Biochemist: The target is a YaaR family protein from Bacillota.

Target sequence: MSKAGARRDGTLLKSRRRSTSAPAEPVFGEVLRAEQTPELDLETALREIEEYGRRLEQSPVLANLLRYKKKVGDLLRFVIERSYAVQESSSYDPQGRRRLFVLVETINQKLEALVQDFLAKHGPPLDLVSRLDEIRGLLLDLHI

Starting binder sequence: SIFEEVLLEIFEALLDLYRGGADLNELEEAFAKYYAEYKKEYPESPELYTEEEFNAALNLLLYSVVDEVKEERAANQ

Backbone model:
Amino acid sequence: MSKAGARRDGTLLKSRRRSTSAPAEPVFGEVLRAEQTPELDLETALREIEEYGRRLEQSPVLANLLRYKKKVGDLLRFVIERSYAVQESSSYDPQGRRRLFVLVETINQKLEALVQDFLAKHGPPLDLVSRLDEIRGLLLDLHI
Amino acid sequence: SIFEEVLLEIFEALLDLYRGGADLNELEEAFAKYYAEYKKEYPESPELYTEEEFNAALNLLLYSVVDEVKEERAANQ
């Protein structure tokens, strides 16, 4: 299906691999999360996030911010899901997990503020680079 | 959020249309159709945009599409 389907009717087409048993019309959000989240190598995910961060700094447009935020969000979902698996084991550390949740919430709040500022200002905020540096520091604190 | 994931999906679809030869008027019409599809898919969702927010998202995504193709062509030349 190379014909991205947007040509005729503007209907968003799901990409390959989604809903293999009974493909239906595109479903926003539910399909994007996919019931099959691939296992991510943390080091690879952080490297990709750094690449998207550089692209956003070099071309500060809304789509690049959304791409960056998606990559960060994927990592945050992975570390949260992993923390629940640890909770179900005898090696559970409640203080470390609480610190993780606070850190994840902080990162999410800063990313949401960036998107809102982009929309409100009709473009990148003047302090975009410094705010990305803050997020980068928080990501490095995710010592998973 | 679901809102931002929807905007990114719309962006990718608009980018494909632009690469295929659509002009900016066609992209604007496509954006409105994609947004209407989102509302049909999530009928329980509250209205996500005021008129101003809708126009801001549209213009910022259109600018993103043009910028990406421009950057691609500059990198290749």

All structures and outcomes here are computed predictions, with nothing measured in a lab.

The first trial is p.Asp16Trp + p.Glu68Asp. Binder Asp16, in helix 1, makes no lasting contact, while Glu68, in helix 3, forms a salt bridge with target Arg67. What happens?

Structural biologist: The pair is predicted to destabilize the complex strongly. Asp68 keeps the bridge and Trp16 finds no partner, but the binder moves, and its Ser64 loses a hydrogen bond to the target's Leu62 backbone. Either change could be responsible.

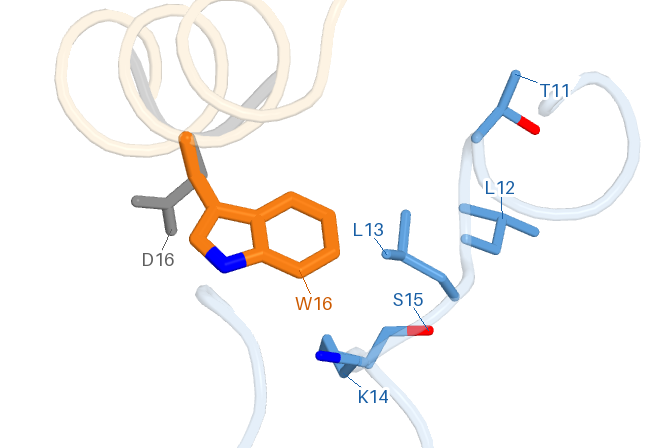
The p.Asp16Trp site near target Thr11 to Ser15, with the old binder overlaid on the new pose: old side chain gray, new orange, target residues blue. Throughout, dashed lines are the polar contacts of just the one model drawn; the text follows the consensus of the predictions, so the two can differ.

Biochemist: What about p.Ala56Ser + p.Leu60Gln in helix 3? Ala56 rests against target His122, and Leu60 against Leu62, Leu119 and His122.

Structural biologist: That is computed to be favorable and becomes the baseline. Ser56 touches target Leu119 and His122 and hydrogen-bonds to the Leu119 backbone. Gln60 still meets Leu62 and His122, adding bonds to the Phe118 and Gly123 backbones. Polar side chains probably suit the exposed backbone where this target helix ends, though their contributions can't be separated.

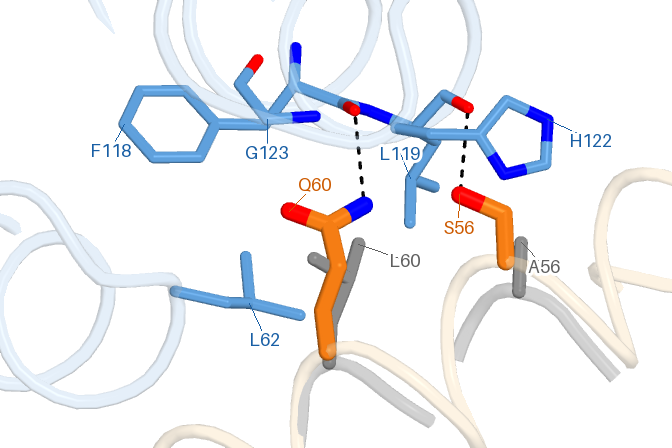
The p.Ala56Ser + p.Leu60Gln changes with target Leu62, Phe118, Leu119, His122 and Gly123.

Biochemist: And p.Leu58Arg? Leu58 is also in helix 3, with no persistent target contact.

Structural biologist: It is predicted to stabilize the complex and is carried forward. Arg58 doesn't engage the target either, and binder Leu61 eases away from target Leu62. The contacts don't explain the gain.

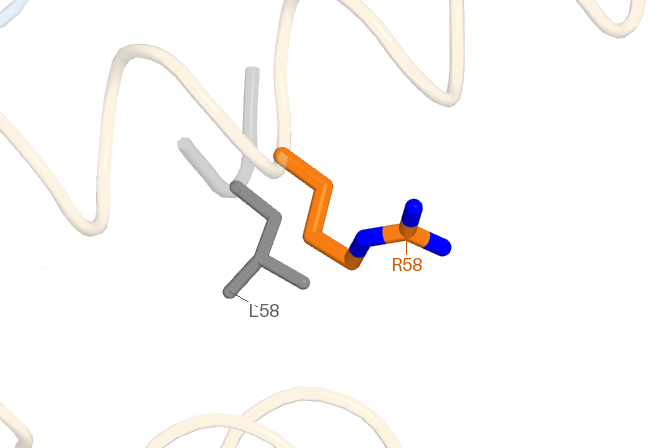
The p.Leu58Arg site, with no target residue close enough to draw.

Biochemist: Next is p.Phe11Tyr + p.Glu68Thr. Phe11, in helix 1, lies against target Ala63 and Arg67, and Glu68 pairs with that arginine.

Structural biologist: The combination is computed to be unfavorable. Tyr11 retains only Ala63, and uncharged Thr68 loses the bridge. Loosening two holds on Arg67 is a plausible cause.

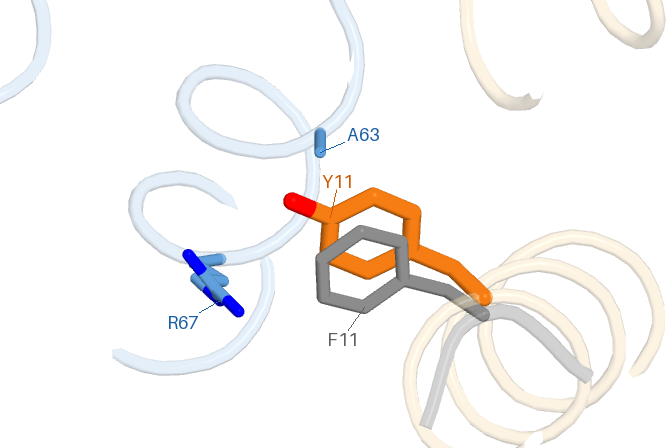
The p.Phe11Tyr change with target Ala63 and Arg67, the old binder overlaid on the new pose.

Biochemist: How does p.Ala57Asn + p.Glu68Phe fare? Ala57, in helix 3, grazes target Leu62 and Leu119, while Glu68 has its bridge to Arg67.

Structural biologist: A large destabilization of the complex is predicted, and the binder can't be placed reliably. Phenylalanine cannot form the bridge, and asparagine may crowd the leucines, but that is conjecture.

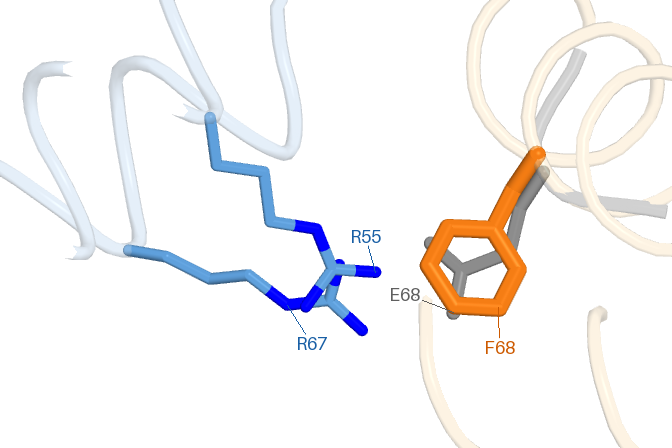
The p.Glu68Phe change with target Arg55 and Arg67, the variant overlaid on the earlier design's pose.

Biochemist: Take p.Ser56Asp alone. Ser56 contacts target Leu119 and His122 and bonds to the Leu119 backbone.

Structural biologist: This is computed to be strongly unfavorable. Asp56 bonds to His122 but lets go of Leu119, and binder Gln60 loses its bond to Gly123. A carboxylate can't donate a hydrogen bond as serine does, and its charge is probably unwelcome near the backbone carbonyls at a helix end.

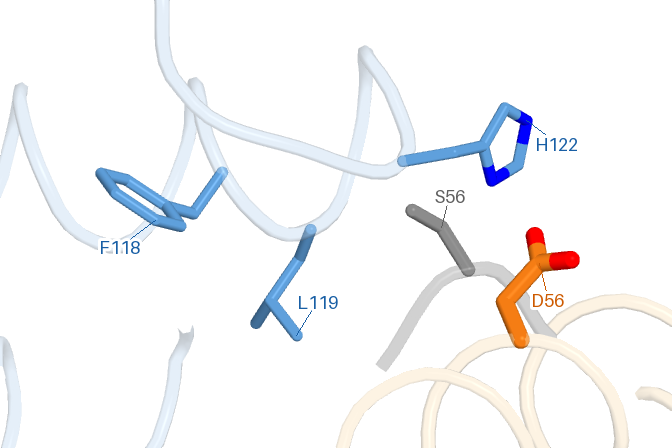
The p.Ser56Asp change with target Phe118, Leu119 and His122.

Biochemist: Then comes p.Leu8Phe + p.Leu61Thr. Leu8, in helix 1, nestles among target Leu66, Arg67 and Lys70. Leu61, in helix 3, brushes Leu62 and Leu66.

Structural biologist: Together they are predicted to destabilize the complex. Phe8 loses Lys70, Thr61 only skims Leu62, and binder Glu12 no longer pairs with Arg67. Leucine's shape may fit this largely nonpolar patch better, at either position or both.

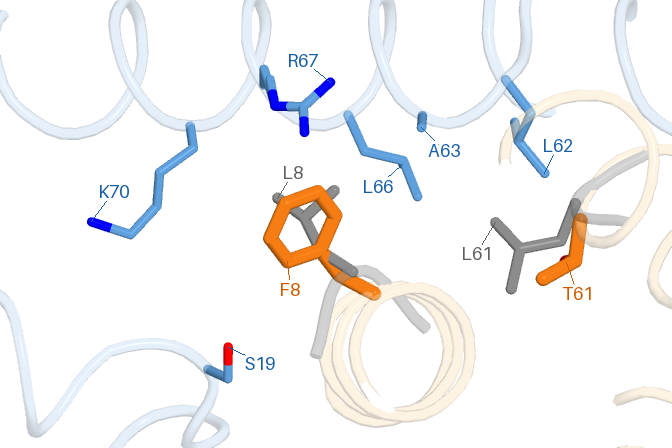
The p.Leu8Phe + p.Leu61Thr changes with target Leu62, Ala63, Leu66, Arg67 and Lys70.

Biochemist: What does p.Phe11Leu do, given that the ring touches target Ala63 and Arg67?

Structural biologist: The computed effect is unfavorable. Leu11 reaches Ala63 but not Arg67, just as tyrosine did. A plain phenyl ring seems to sit best against that arginine, so being hydrophobic or aromatic may not suffice.

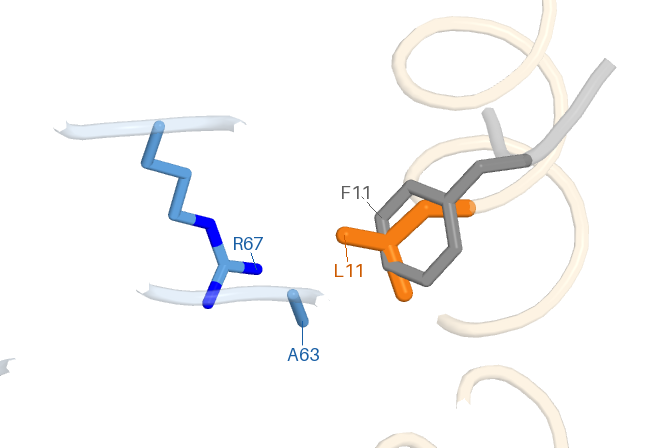
The p.Phe11Leu change with target Ala63 and Arg67.

Biochemist: Consider p.Ala22Arg, at a binder loop position with no regular target contact.

Structural biologist: The prediction is that it destabilizes the complex. Arg22 gains no partner, yet the binder repositions, and its Ser64 loses bonds to the target's Leu62 and Ala63 backbones. Any effect looks indirect, and its origin is unclear.

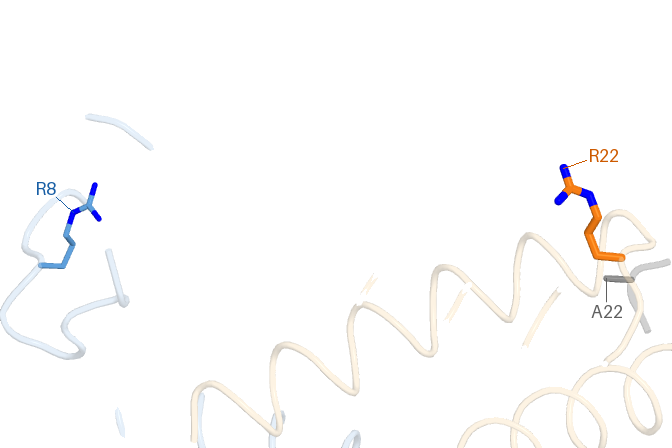
The p.Ala22Arg change with target Arg8.

Biochemist: And p.Tyr34Leu? Tyr34, in helix 2, leans on target Thr11.

Structural biologist: The computed effect is essentially neutral, so the baseline stays. Leu34 gives up the contact, suggesting that this touch near the target's N-terminus matters little.

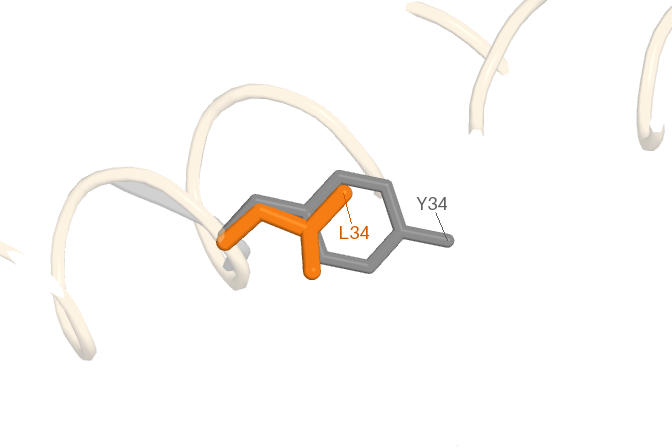
The p.Tyr34Leu site, the old binder overlaid on the new pose, with no target residue close enough to draw.

Biochemist: Now p.Leu8Glu + p.Ser64Glu. Leu8 contacts target Leu66, Arg67 and Lys70. Ser64, in helix 3, touches Val61 and Ala63 and bonds to the Leu62 and Ala63 backbones.

Structural biologist: These are predicted to destabilize the complex severely. Neither glutamate holds on to the target, despite the basic residues nearby. Leu8 was presumably using the hydrocarbon stems of Arg67 and Lys70, while Ser64 offered a small hydroxyl close to the backbone. Either loss could matter.

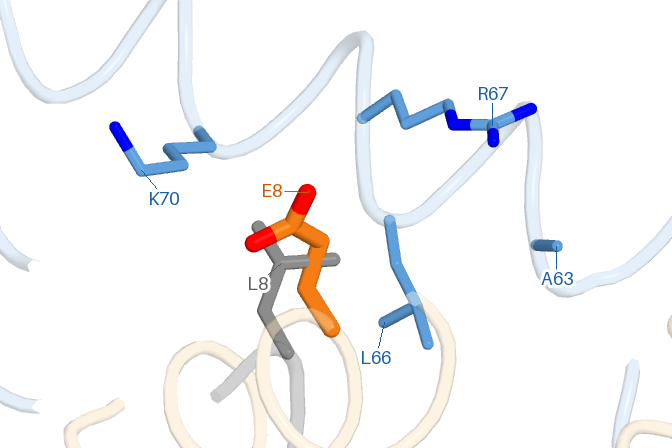
The p.Leu8Glu change with target Ala63, Leu66, Arg67 and Lys70.

Biochemist: What of p.Glu37Trp + p.Glu68Asp? Glu37, in helix 2, only just reaches target Leu13, and Glu68 pairs with Arg67.

Structural biologist: This pairing is computed to be unfavorable. Trp37 makes no lasting contact. Asp68 again keeps the bridge, but binder Phe11 slips off Arg67. The shorter acid may alter the fit there, though both trials with it also introduce a tryptophan.

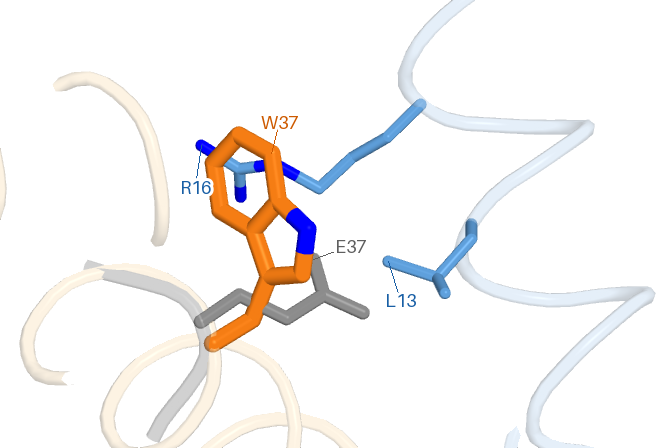
The p.Glu37Trp change with target Leu13 and Arg16, the old binder overlaid on the new pose.

Biochemist: Position 56 again, with p.Ser56Tyr. The serine sits against target Leu119 and His122, bonded to the Leu119 backbone.

Structural biologist: Predicted stability hardly changes, and serine stays. Tyr56 spreads over target Phe118, Leu119 and His122 and bonds to the His122 backbone, while binder Gln60 loses both its backbone bonds. Gains and losses may cancel. Since a large ring is tolerated, aspartate's problem was probably charge rather than size.

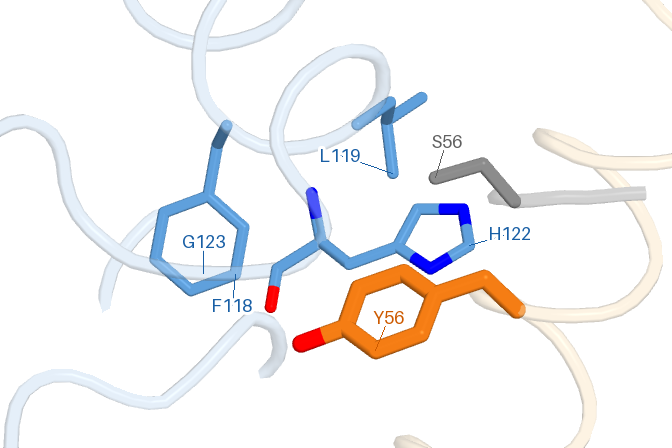
The p.Ser56Tyr change with target Phe118, Leu119, His122 and Gly123.

Biochemist: How about p.Glu4Asp + p.Gln60Asn? Glu4, in helix 1, touches target Leu66 and forms a salt bridge with Lys69. Gln60 meets Leu62 and His122 and bonds to the Phe118 and Gly123 backbones.

Structural biologist: Shortening both is computed to be highly unfavorable. Asp4 keeps the bridge but lies near the target's like-charged Glu112. Asn60 retains only Leu62, apparently too short for the backbone bonds. Binder Leu8 also loses Arg67 and Lys70, so both ends of the interface suffer.

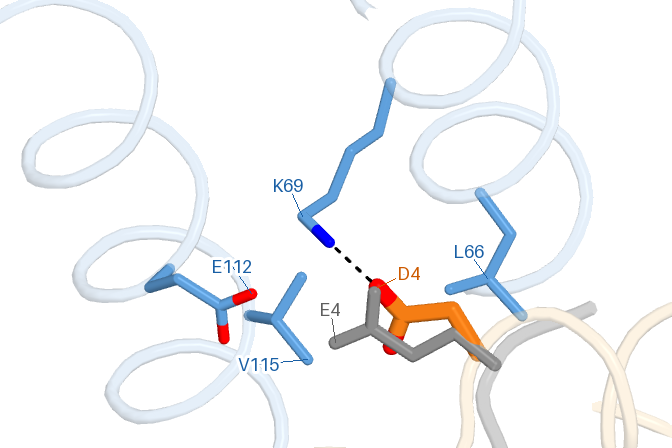
The p.Glu4Asp change with target Leu66, Lys69, Glu112 and Val115.

Biochemist: And p.Gln60Tyr alone, replacing the glutamine that links target Leu62 with Phe118, His122 and Gly123?

Structural biologist: It is predicted to destabilize the complex greatly, and no dependable binding arrangement emerges. The rigid ring may not fit a space that accepts leucine or glutamine.

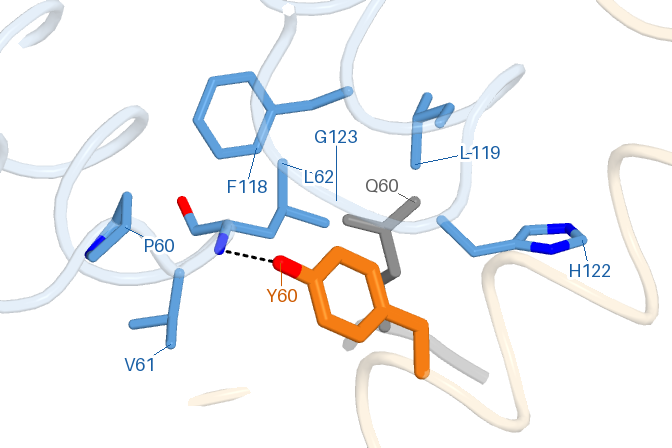
The p.Gln60Tyr change with target Leu62, Phe118, Leu119, His122 and Gly123.

Biochemist: With p.Glu68Lys, the binder's salt-bridge partner for target Arg67 reverses charge. What follows?

Structural biologist: The reversal is computed to be unfavorable. Lys68 puts a positive charge beside Arg67, likely exchanging attraction for repulsion. As a lone change, it is the clearest evidence for keeping glutamate here.

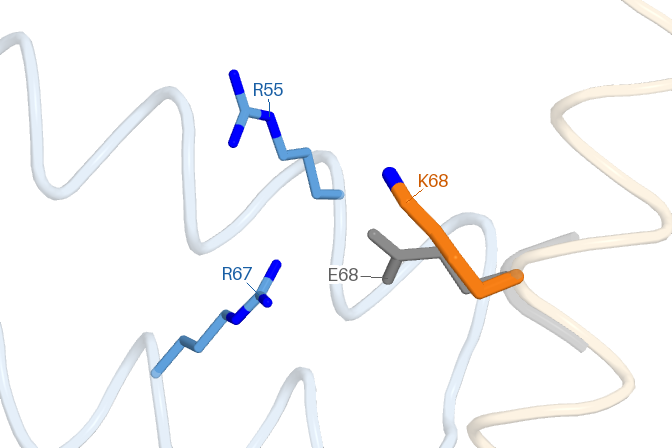
The p.Glu68Lys change with target Arg55 and Arg67.

Biochemist: Next, p.Glu4Ser + p.Glu41Asp. Glu4 contacts target Leu66 and pairs with Lys69, while Glu41, in helix 2, has no consistent target partner.

Structural biologist: The two are predicted to stabilize the complex and form the new baseline. Ser4 touches Lys69 without a salt bridge, and Asp41 stays out of contact. The binder resettles: its Ser1 hydrogen-bonds to target Glu112 and its Glu5 pairs with Arg77, although Gln60 loses Gly123, and Tyr63 and Ser64 leave Val61. Removing an acid near Glu112 may permit this, but neither change is tested alone.

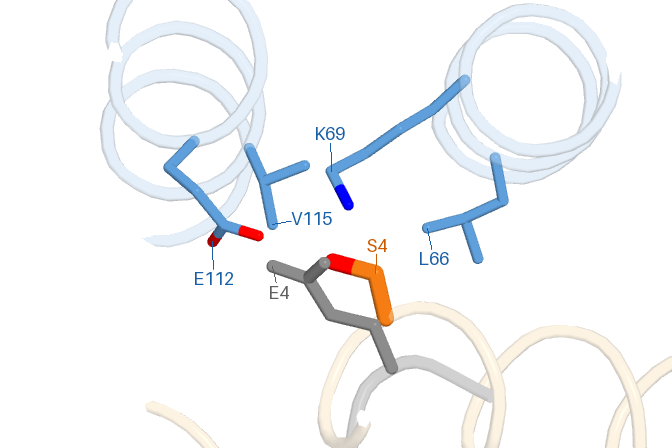
The p.Glu4Ser change with target Leu66, Lys69, Glu112 and Val115.

Biochemist: And p.Lys40Glu + p.Tyr63Glu, in helices 2 and 3? Neither residue keeps a target contact in this baseline.

Structural biologist: They are computed to be about neutral and aren't retained. Neither glutamate engages the target. Binder Glu12 loses its bridge to Arg67, which suggests that this bridge is dispensable.

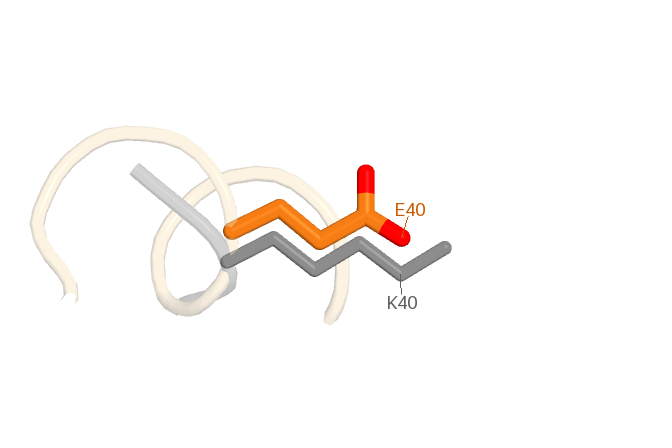
The p.Lys40Glu site, the old binder overlaid on the new pose, with no target residue close enough to draw.

Biochemist: Which design comes out best overall?

Structural biologist: The one carrying p.Glu4Ser + p.Glu41Asp + p.Ala56Ser + p.Leu58Arg + p.Leu60Gln. It is computed to be far more favorable than the start, with a confidently modelled interface.

Final binder sequence: SIFSEVLLEIFEALLDLYRGGADLNELEEAFAKYYAEYKKDYPESPELYTEEEFNSARNQLLYSVVDEVKEERAANQ

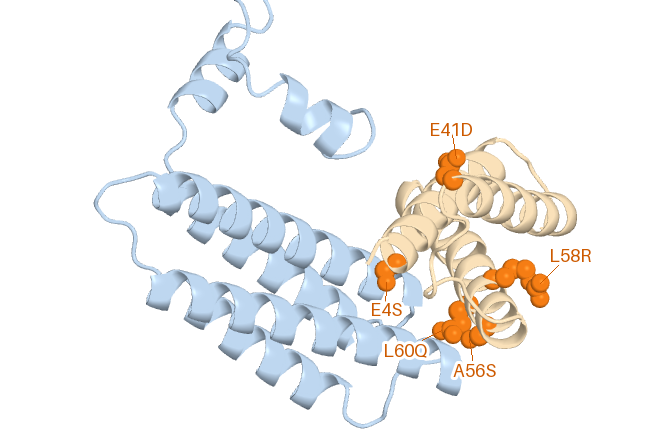
The whole final complex, with the target pale blue, the binder pale orange and side chains that differ from the start as orange spheres.

Biochemist: So what does this target want from a binder?

Structural biologist: The predictions favor a nonpolar center, supplied by helices 1 and 3, with polar contacts around it. Binder Leu8, Phe11 and Leu61 cover target Leu62, Ala63, Leu66, Arg67 and Lys70, and Glu68 complements Arg67's charge. The individual evidence is firmest for Phe11 and Glu68.

At the target's Phe118 to His122 stretch, they favor a neutral hydrogen-bonding residue at binder position 56, serine or tyrosine, and glutamine's reach and flexibility at 60. At the other end, serine at 4 accompanies links from binder Ser1 to target Glu112 and from Glu5 to Arg77. Arginine at 58 is favored for reasons the contacts don't reveal.

The changes to avoid are aspartate at 56, tyrosine at 60, leucine at 11, lysine at 68 and arginine at 22. Trials with paired changes also caution against glutamate at 8 or 64, and against shortening the side chains at 4, 60 or 68 to aspartate or asparagine.